# An antibody against a ribonuclease P protein

The surface this antibody covers is built from several strands of the target, with helices and loops beside them, and mixes hydrophobic side chains with lysines and arginines. The target is the ribonuclease P protein component of an unclassified Ignavibacteriota bacterium.

Target: MNSLTPLMVPIKGHDSFKRVLAKGIIVRTDNFLGSFVPNTRKIEPVCFGISIPKRHAKKAVVRNRTKRLVKESLISLAQNEKEKLLTFEEFVLIRTVKLPSHPKLVRLDDVKSEIYALFGKAMMRIG

Starting antibody Fv: VH: QVQLQQPGTELVKPGASVKLSCKASGYTFDDDFMHWVKQRPGQGLEWIGHILPLVDFTNYNEKFKRMATLTVDKSSSTAYMQLSSLTSEDSAVYYCARYGLGPDSLTTYWGQGTSVTVSS VL: EIQMTQTTSSLSASLGDRVTISCRASQDIGTNLNWYQQKPDGTVKLLIYYADNLESGVPSRFSGSGSGTDYSLTISNLEQEDIATYFCQQVYILYNTFGGGTKLEIK

Folding the sequences together gives this model.
């Protein structure tokens, strides 16, 4: 794939987030819920959404850092396990547990392990 | 221990509405899907819809979209289904349920069901 | 929509028998299948999840098998308490569909 074509892009619009949540295969980790739509048409780019609900993080700086770490985790997945990322044409990832109030306490390694686990569980659901 | 408590019976006149309750305990109510299922006497199970309170998300079987409305009261961990414009075809047992999806071993629980009778 | 078919709606068997109840999906569901027992009083209980995992507290005489589109529930050494209707349910997509049910009776 040429470097000029993005591998993944954000989901456009609020109705698209709900559509993915309604259509996808639901999996959970301790702190996240994911909804994954299989990529049977082999299309790129794949589309992603990230939700960090305000009830789990009151401060915007905590929400924004957590979203950034989830995106970094997806980039790591694309570099190390590209086929897992491309298995799903659309997916949304939702934080389901309260985050620490101090943004520096949200750690990349913790987020990454959960994102990898979500994709592993989604792969198990399809066979 | 997870429990889903539903009232046993509701008697309703044709054309009226009813609001069925499902009180949950023993798990984090807001972070899981709550499903509603219809069963007419001697017949199979029909999925009506579900609600995920965490992100204010509801989704419905198209067949029920015009008559069913799903809501929650997070403070009391109670899910509600309002059924409107009832006819005799709506006489059934209505279950609320929480169930696992795929290989995750989330514990599955069904309410005992509310028997709704619509009679003239 | 994924349709789930249980072609046998009613089944009679004797105490101590081994019975097999079949369920077919209209497409591959990746073993995302639950089996439920519904007692005559309406109580619904999970028996098997993810096609072949026995739910905690369910007797070991219940087992599940299958993959792709074809799935089975087996009850070995049938007991009186097993009088119930048995449903399969696909949980591959959130528009969860159920099989029509198989009513089990003891001769």
């Amino acid at each position: 794939m040429n470097s000029l074509t993005p591998l993944m892009v954000p989901i456009k619009g609020h109705d698209s987030f709900k559509r993915v949540l309604a259509k996808g295969i639901i999996v959970r980790t301790d702190n996240f819920l994911g909804s994954f739509v299989p990529n049977t048409r082999k299309i790129e780019p794949v589309c992603f959404g990230i939700s960090i609900p305000k009830r789990h993080a009151k401060k915007a700086v905590v929400r924004n850092r957590t979203k950034r770490l989830v995106k970094e985790s997806l980039i790591s997945l694309a570099q190390n396990e590209k086929e897992k990322l491309l298995t799903f044409e659309e997916f949304v990832l939702i934080r389901t547990v309260k985050l620490p109030s101090h943004p520096k306490l949200v750690r990349l390694d913790d987020v990454k392990s959960e994102i990898y686990a979500l994709f592993g569980k989604a792969m198990m659901r399809i066979g | 221990q997870v429990q889903l408590q539903q009232p046993g019976t509701e008697l309703v006149k044709p054309g009226a509405s009813v609001k069925l309750s499902c009180k949950a305990s023993g798990y984090t109510f807001d972070d899981d899907f709550m499903h509603w299922v219809k069963q007419r006497p001697g017949q199979g199970l029909e999925w009506i819809g579900h609600i995920l309170p965490l992100v204010d998300f509801t989704n419905y079987n198209e067949k029920f979209k015009r008559m069913a409305t799903l809501t929650v009261d997070k403070s009391s961990s109670t899910a509600y289904m309002q059924l409107s414009s009832l006819t005799s075809e709506d006489s059934a047992v209505y279950y609320c349920a929480r169930y696992g999806l795929g290989p995750d071993s989330l514990t599955t629980y069904w309410g005992q069901g509310t028997s709704v009778t619509v009679s003239s | 929509e994924i349709q789930m078919t249980q072609t046998t709606s009613s089944l009679s068997a004797s105490l101590g028998d081994r019975v097999t109840i079949s369920c077919r999906a209209s497409q591959d569901i990746g073993t995302n299948l639950n089996w439920y027992q519904q007692k005559p009083d309406g109580t619904v209980k999970l028996l098997i999840y993810y096609a072949d995992n026995l739910e905690s507290g369910v007797p070991s005489r219940f087992s599940g098998s299958g993959s792709g589109t074809d799935y089975s529930l087996t009850i070995s050494n049938l007991e009186q308490e097993d009088i119930a209707t048995y449903f399969c349910q696909q949980v591959y997509i959130l528009y969860n569909t159920f099989g029509g049910g198989t009513k089990l009776e003891i001769k």

All structures and outcomes here come from computation, not from measured affinities. H: and L: mark the antibody's heavy and light chains, each numbered sequentially, and unprefixed residues belong to the target. The running best is initially the starting design, which has no reliable pose and hence no assignable contacts.

## Across the binding loops

Candidate 1 changes H:aspartate 32 to glycine in CDR-H1. It likely ranks below the running best as a binder. Its pose is also unresolved, though losing an acid could be costly against so basic a target.

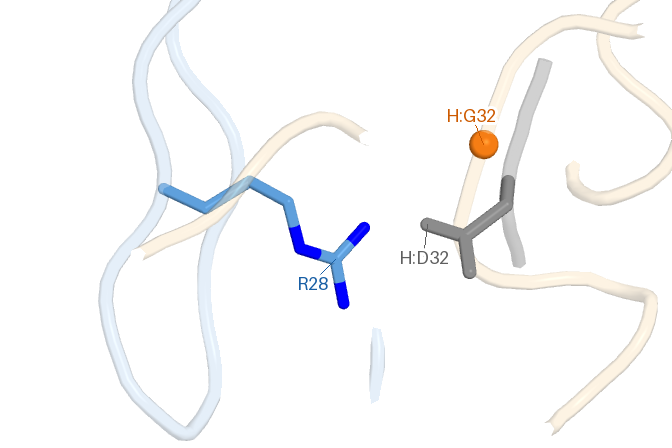
H:aspartate 32 to glycine, shown with Arg28; close-ups have the old side chain in gray, the new in orange and target residues in blue. Throughout, dashed lines are the polar contacts of just the one model drawn; the description keeps to bonds found in a majority of the models.

Candidate 2 changes L:asparagine 32 to isoleucine in CDR-L1 and L:isoleucine 93 to valine in CDR-L3. The pair is predicted to hinder binding. One removes a hydrogen-bonding amide and the other trims a hydrophobic group, but no clear pose emerges to distinguish their effects.

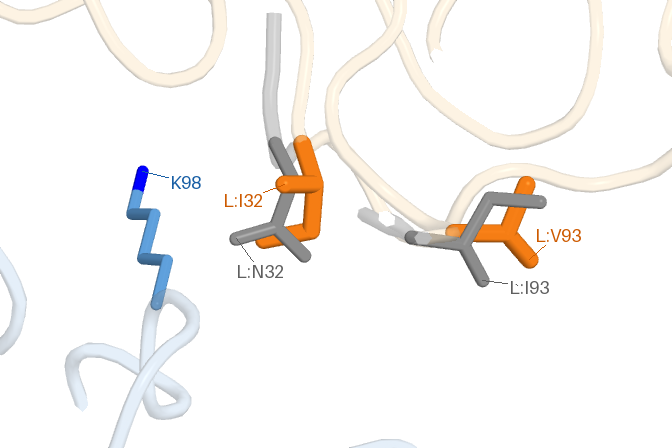
L:asparagine 32 to isoleucine and L:isoleucine 93 to valine, with Lys98, the old binder overlaid on the new pose.

Candidate 3 changes H:phenylalanine 57 to tryptophan in CDR-H2 and L:tyrosine 92 to leucine in CDR-L3. The binder is expected to hold the target less firmly. One ring grows and another disappears; with placement uncertain, either could be responsible.

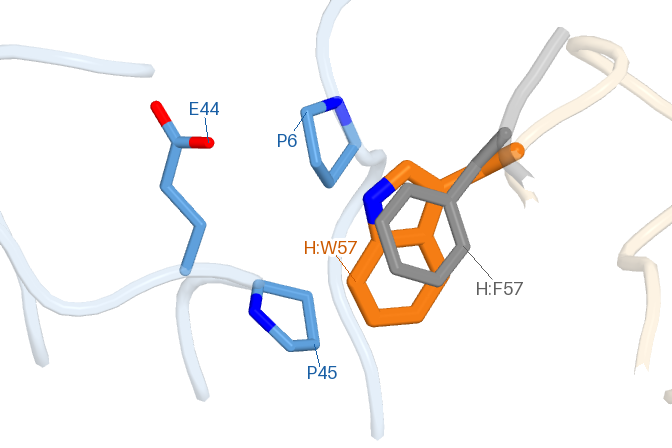
H:phenylalanine 57 to tryptophan, with Pro6, Glu44 and Pro45, the old binder overlaid on the new pose.

Candidate 4 changes H:aspartate 32 to leucine. The computed effect is unfavorable for binding, again without a dependable pose. Leucine roughly preserves aspartate's shape, which suggests that the charge matters.

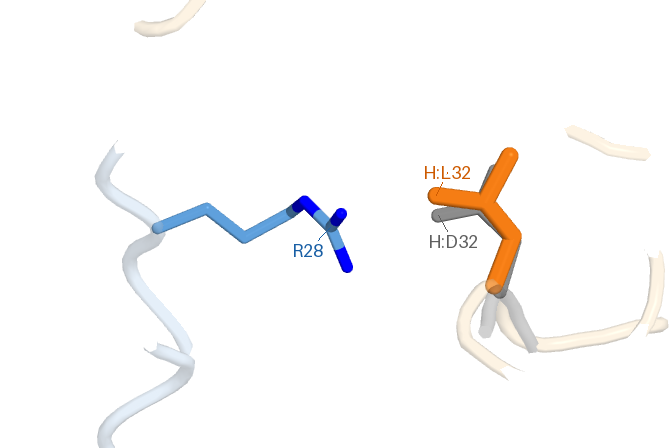
H:aspartate 32 to leucine, shown with Arg28.

Candidate 5 changes L:glycine 30 to isoleucine in CDR-L1. It likely ranks alongside the running best, which stays in place. An unresolved pose says little about whether bulk fits here.

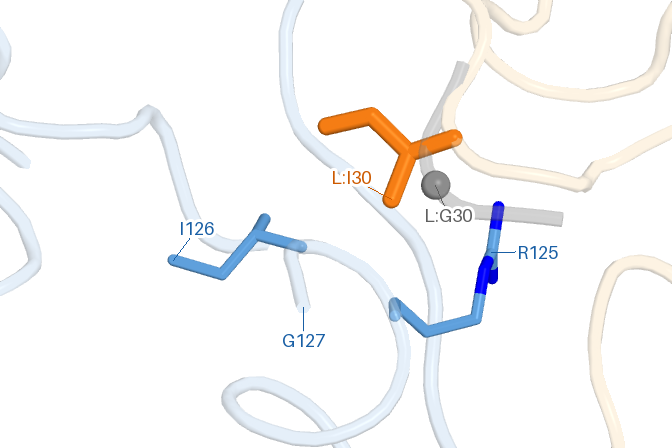
L:glycine 30 to isoleucine, shown with Arg125, Ile126 and Gly127.

Candidate 6 changes H:leucine 54 to methionine in CDR-H2. This is predicted to hinder binding. Methionine is more flexible and may cost more to hold still, but there are no trustworthy contacts to support that explanation.

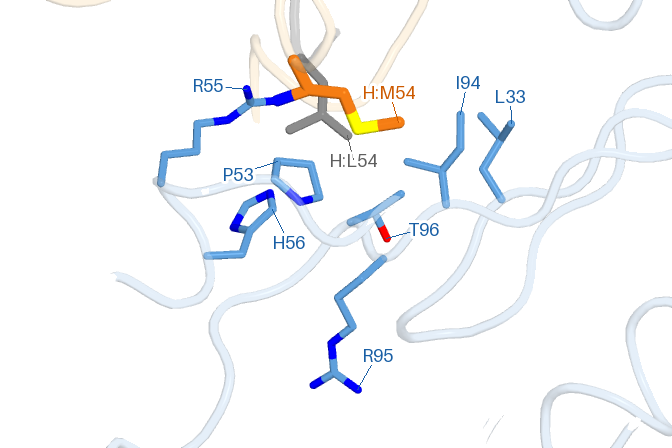
H:leucine 54 to methionine, shown with Pro53, His56, Ile94 and Thr96.

## Around CDR-H3 and CDR-L3

Candidate 7 changes H:asparagine 59 to arginine in CDR-H2 and H:leucine 101 to tyrosine in CDR-H3. The modelled hold on the target is weaker. The pose stays uncertain, and this comparison alone cannot separate the added charge from the added ring.

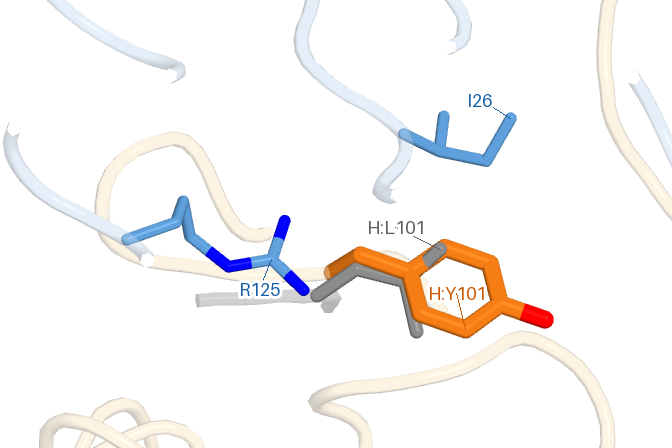
H:leucine 101 to tyrosine, shown with Ile26 and Arg125.

Candidate 8 changes L:valine 91 to alanine and L:tyrosine 92 to tryptophan, neighbors in CDR-L3. The predicted effect is unfavorable. Shrinking one side chain while enlarging the next yields no settled pose, leaving the cause open.

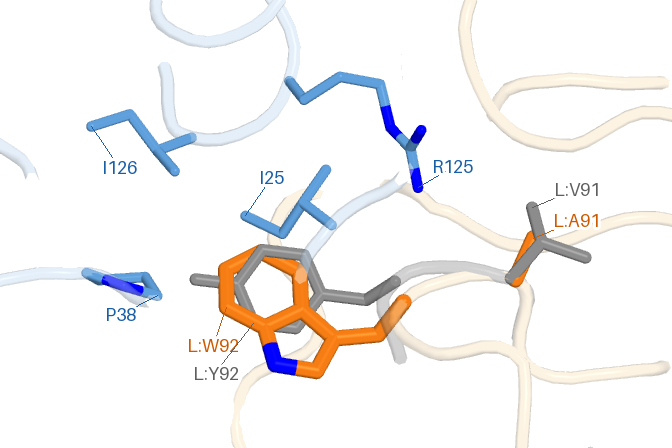
L:valine 91 to alanine and L:tyrosine 92 to tryptophan, shown with Ile25, Pro38, Arg125 and Ile126.

Candidate 9 changes H:leucine 101 to tyrosine alone. It likely ranks far above the running best as a binder, and replaces it. A defined pose appears, with H:Tyr101 lying against Ile26 and Arg28 on a target strand. A broad ring plausibly covers the isoleucine and the arginine's long side chain better than leucine can.

Candidate 7 carries the same tyrosine, so its deficit points to H:Arg59, perhaps repelled by the basic surface. A useful mutation can be hidden by its partner.

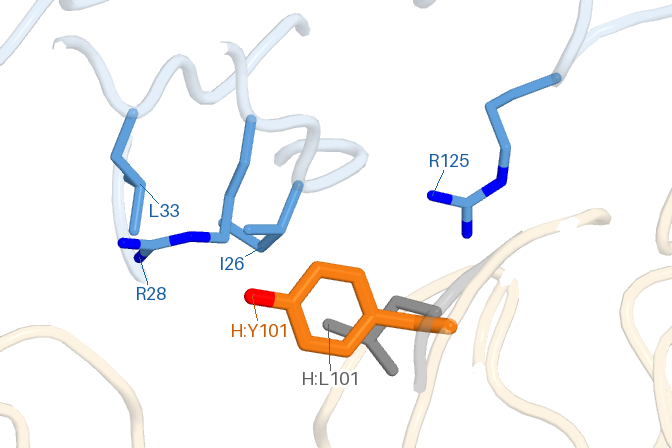
H:leucine 101 to tyrosine, shown with Ile26, Arg28, Leu33 and Arg125.

Candidate 10, which keeps H:Tyr101, changes H:glycine 102 to leucine and L:isoleucine 93 to threonine. The glycine grazes Arg125, while the isoleucine brushes Lys23 and Gly24. Together the mutations are predicted to hinder binding severely, and the pose is no longer reliable. Leucine may crowd CDR-H3, or threonine may be too polar for its surroundings.

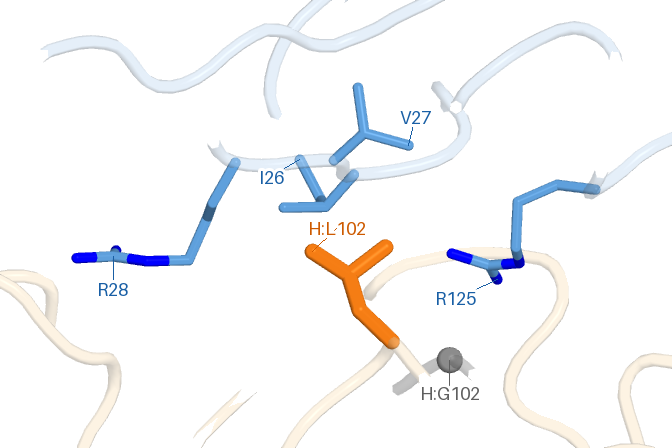
H:glycine 102 to leucine, shown with Ile26, Val27, Arg28 and Arg125.

Candidate 11 changes H:aspartate 32 to lysine and H:glycine 102 to threonine. The original residues make only glancing contact with Arg28 and Arg125, respectively. The binder is expected to hold the target far less firmly, and its placement becomes uncertain. Lysine could repel Arg28, and the loop may need glycine's small size or backbone freedom. Both glycine replacements come with a second mutation, so that need remains unproven.

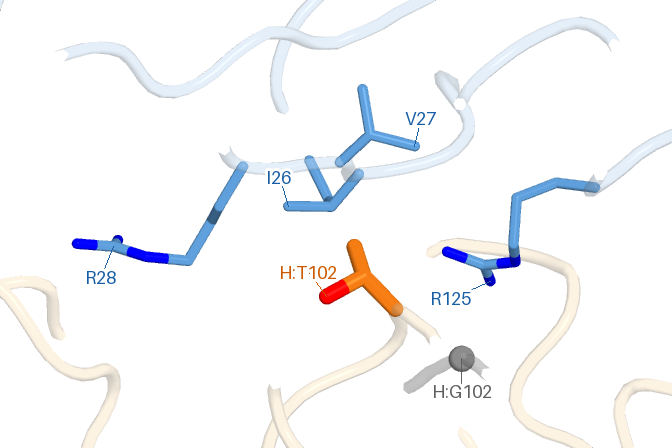
H:glycine 102 to threonine, with Ile26, Val27, Arg28 and Arg125, the variant overlaid on the earlier pose.

## Around Arg28 and the target's C-terminus

Candidate 12 changes H:aspartate 31 to threonine and L:leucine 94 to glycine. The aspartate rests on Thr96 and forms a backbone hydrogen bond to Arg28, while the leucine sits against Ile26. The computed effect is strongly favorable, and both mutations join the running best.

H:Thr31 keeps the same contacts, and L:Gly94 only skims Ala22 and Lys23. The additions lie elsewhere: H:Asn59 meets Ala22, L:Asp28 meets Gly127, and L:Tyr92 hydrogen-bonds to the Gly127 backbone. Removing the leucine may let the antibody settle closer, or threonine may suit Thr96 better. Neither mutation is tested alone, so the credit belongs to the pair.

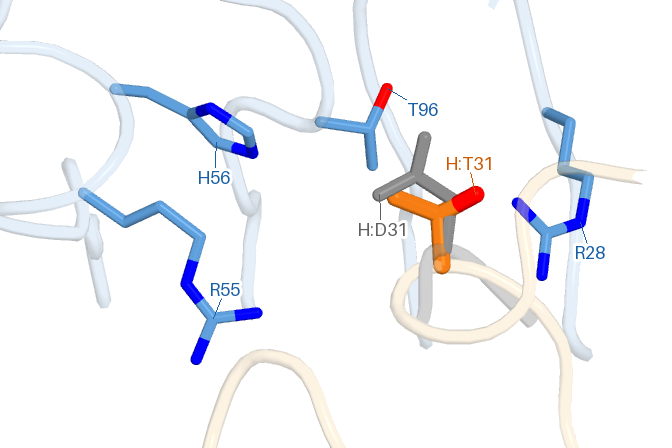
H:aspartate 31 to threonine, shown with Arg28, Arg55, His56 and Thr96.

Candidate 13 changes L:tyrosine 92 to phenylalanine. The tyrosine lies against Ile25, Ile126 and Gly127, and makes that backbone hydrogen bond. The candidate likely ranks below the running best. Phenylalanine keeps both isoleucine contacts, but it and L:Asp28 lose Gly127, even as H:Pro103 settles against Met124. Since only a hydroxyl is removed, that group probably helps secure the end of the target chain.

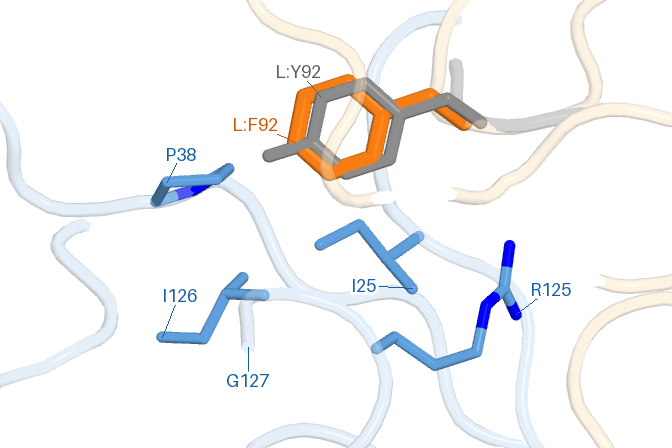
L:tyrosine 92 to phenylalanine, shown with Ile25, Pro38, Arg125, Ile126 and Gly127.

## The heavy chain around Thr96 and Arg55

Candidate 14 changes H:leucine 54 to threonine and H:proline 103 to valine. The leucine nestles against Pro53, His56 and Thr96, and the proline lightly touches Met124 and Arg125. The pair is predicted to hinder binding. Threonine reaches only Thr96 and valine just grazes Met124, although H:Phe33 and H:Leu52 gain contact with Leu33. The shorter side chain may underfill its site, or CDR-H3 may miss proline's rigidity.

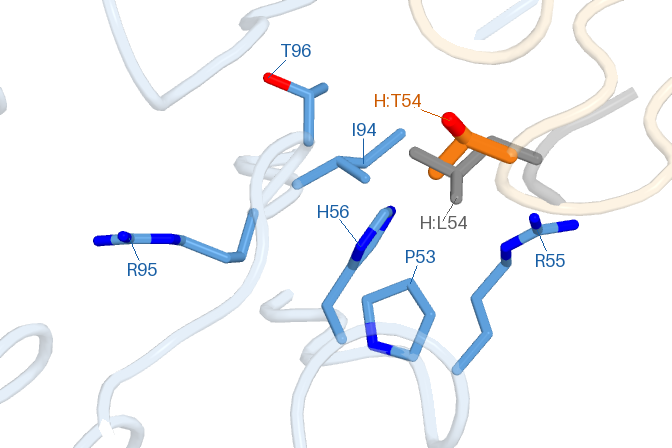
H:leucine 54 to threonine, shown with Pro53, Arg55, His56, Ile94 and Thr96.

Candidate 15 changes H:threonine 31 to aspartate and H:aspartate 32 to tyrosine. The threonine contacts Thr96 and makes the backbone hydrogen bond to Arg28, and H:Asp32 now forms a salt bridge with that arginine. The modelled hold is far weaker, with no dependable pose. H:Asp31 is compatible with a defined pose in candidate 9, so the missing salt bridge is the likelier cause, though the reversion may contribute.

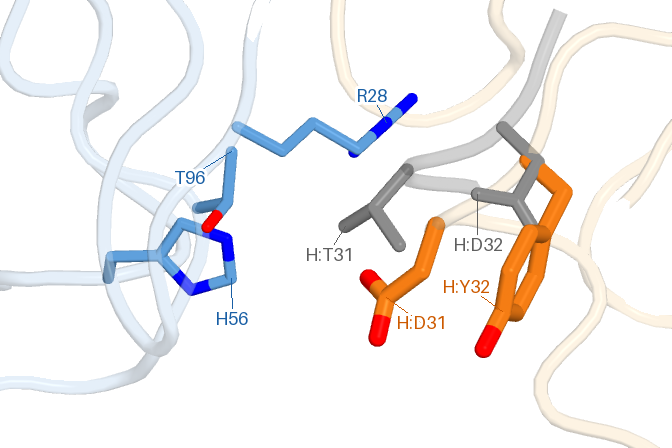
H:threonine 31 to aspartate and H:aspartate 32 to tyrosine, with Arg28, His56 and Thr96, the variant overlaid on the earlier pose.

Candidate 16 changes H:aspartate 30, which forms a salt bridge with Arg55, to glutamate. The predicted effect is about neutral, and the mutation is not kept. Glutamate preserves the bridge, and both it and H:Leu54 now lean against Arg55. The flexible arginine can apparently accommodate either acid, and the extra contact brings no clear gain.

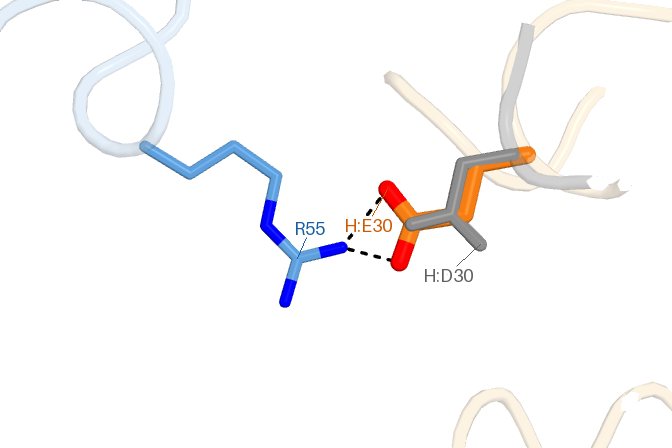
H:aspartate 30 to glutamate, shown with Arg55.

## What this target wants

The overall best is candidate 12, which carries H:Thr31, H:Tyr101 and L:Gly94 and is predicted to bind far better than the starting design.

Final design: VH: QVQLQQPGTELVKPGASVKLSCKASGYTFDTDFMHWVKQRPGQGLEWIGHILPLVDFTNYNEKFKRMATLTVDKSSSTAYMQLSSLTSEDSAVYYCARYGYGPDSLTTYWGQGTSVTVSS VL: EIQMTQTTSSLSASLGDRVTISCRASQDIGTNLNWYQQKPDGTVKLLIYYADNLESGVPSRFSGSGSGTDYSLTISNLEQEDIATYFCQQVYIGYNTFGGGTKLEIK

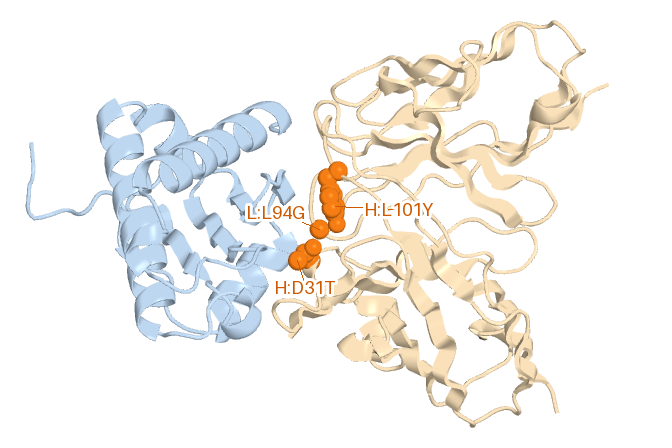
The final complex, with the target pale blue, the binder pale orange and side chains that differ from the start as orange spheres.

The predictions favor aromatic rings on the hydrophobic strand: H:Tyr101 and H:Phe33 on Ile26, and L:Tyr92 on Ile25, with its hydroxyl available to Gly127. Hydrophobic side chains extend the coverage, with H:Leu54 by Pro53 and His56, H:Val55 on Ile94, H:Phe57 on the helix bearing Leu21, and L:Ile93 by Ile25. H:Thr31 and L:Gly94 are favored as a pair.

Around these, the models place acids opposite basic residues: H:Asp32 with Arg28, aspartate or glutamate at H:30 with Arg55, and H:Asp104 with Lys121. Hydrogen bonds from L:Asn32, L:Tyr50 and the L:Val91 backbone engage Met124 and Arg125. Several of these contacts are never tested individually.

The predictions argue against replacing H:Asp32, putting arginine at H:59, putting methionine at H:54 or removing the L:Tyr92 hydroxyl. More tentatively, they favor keeping glycine at H:102 and proline at H:103.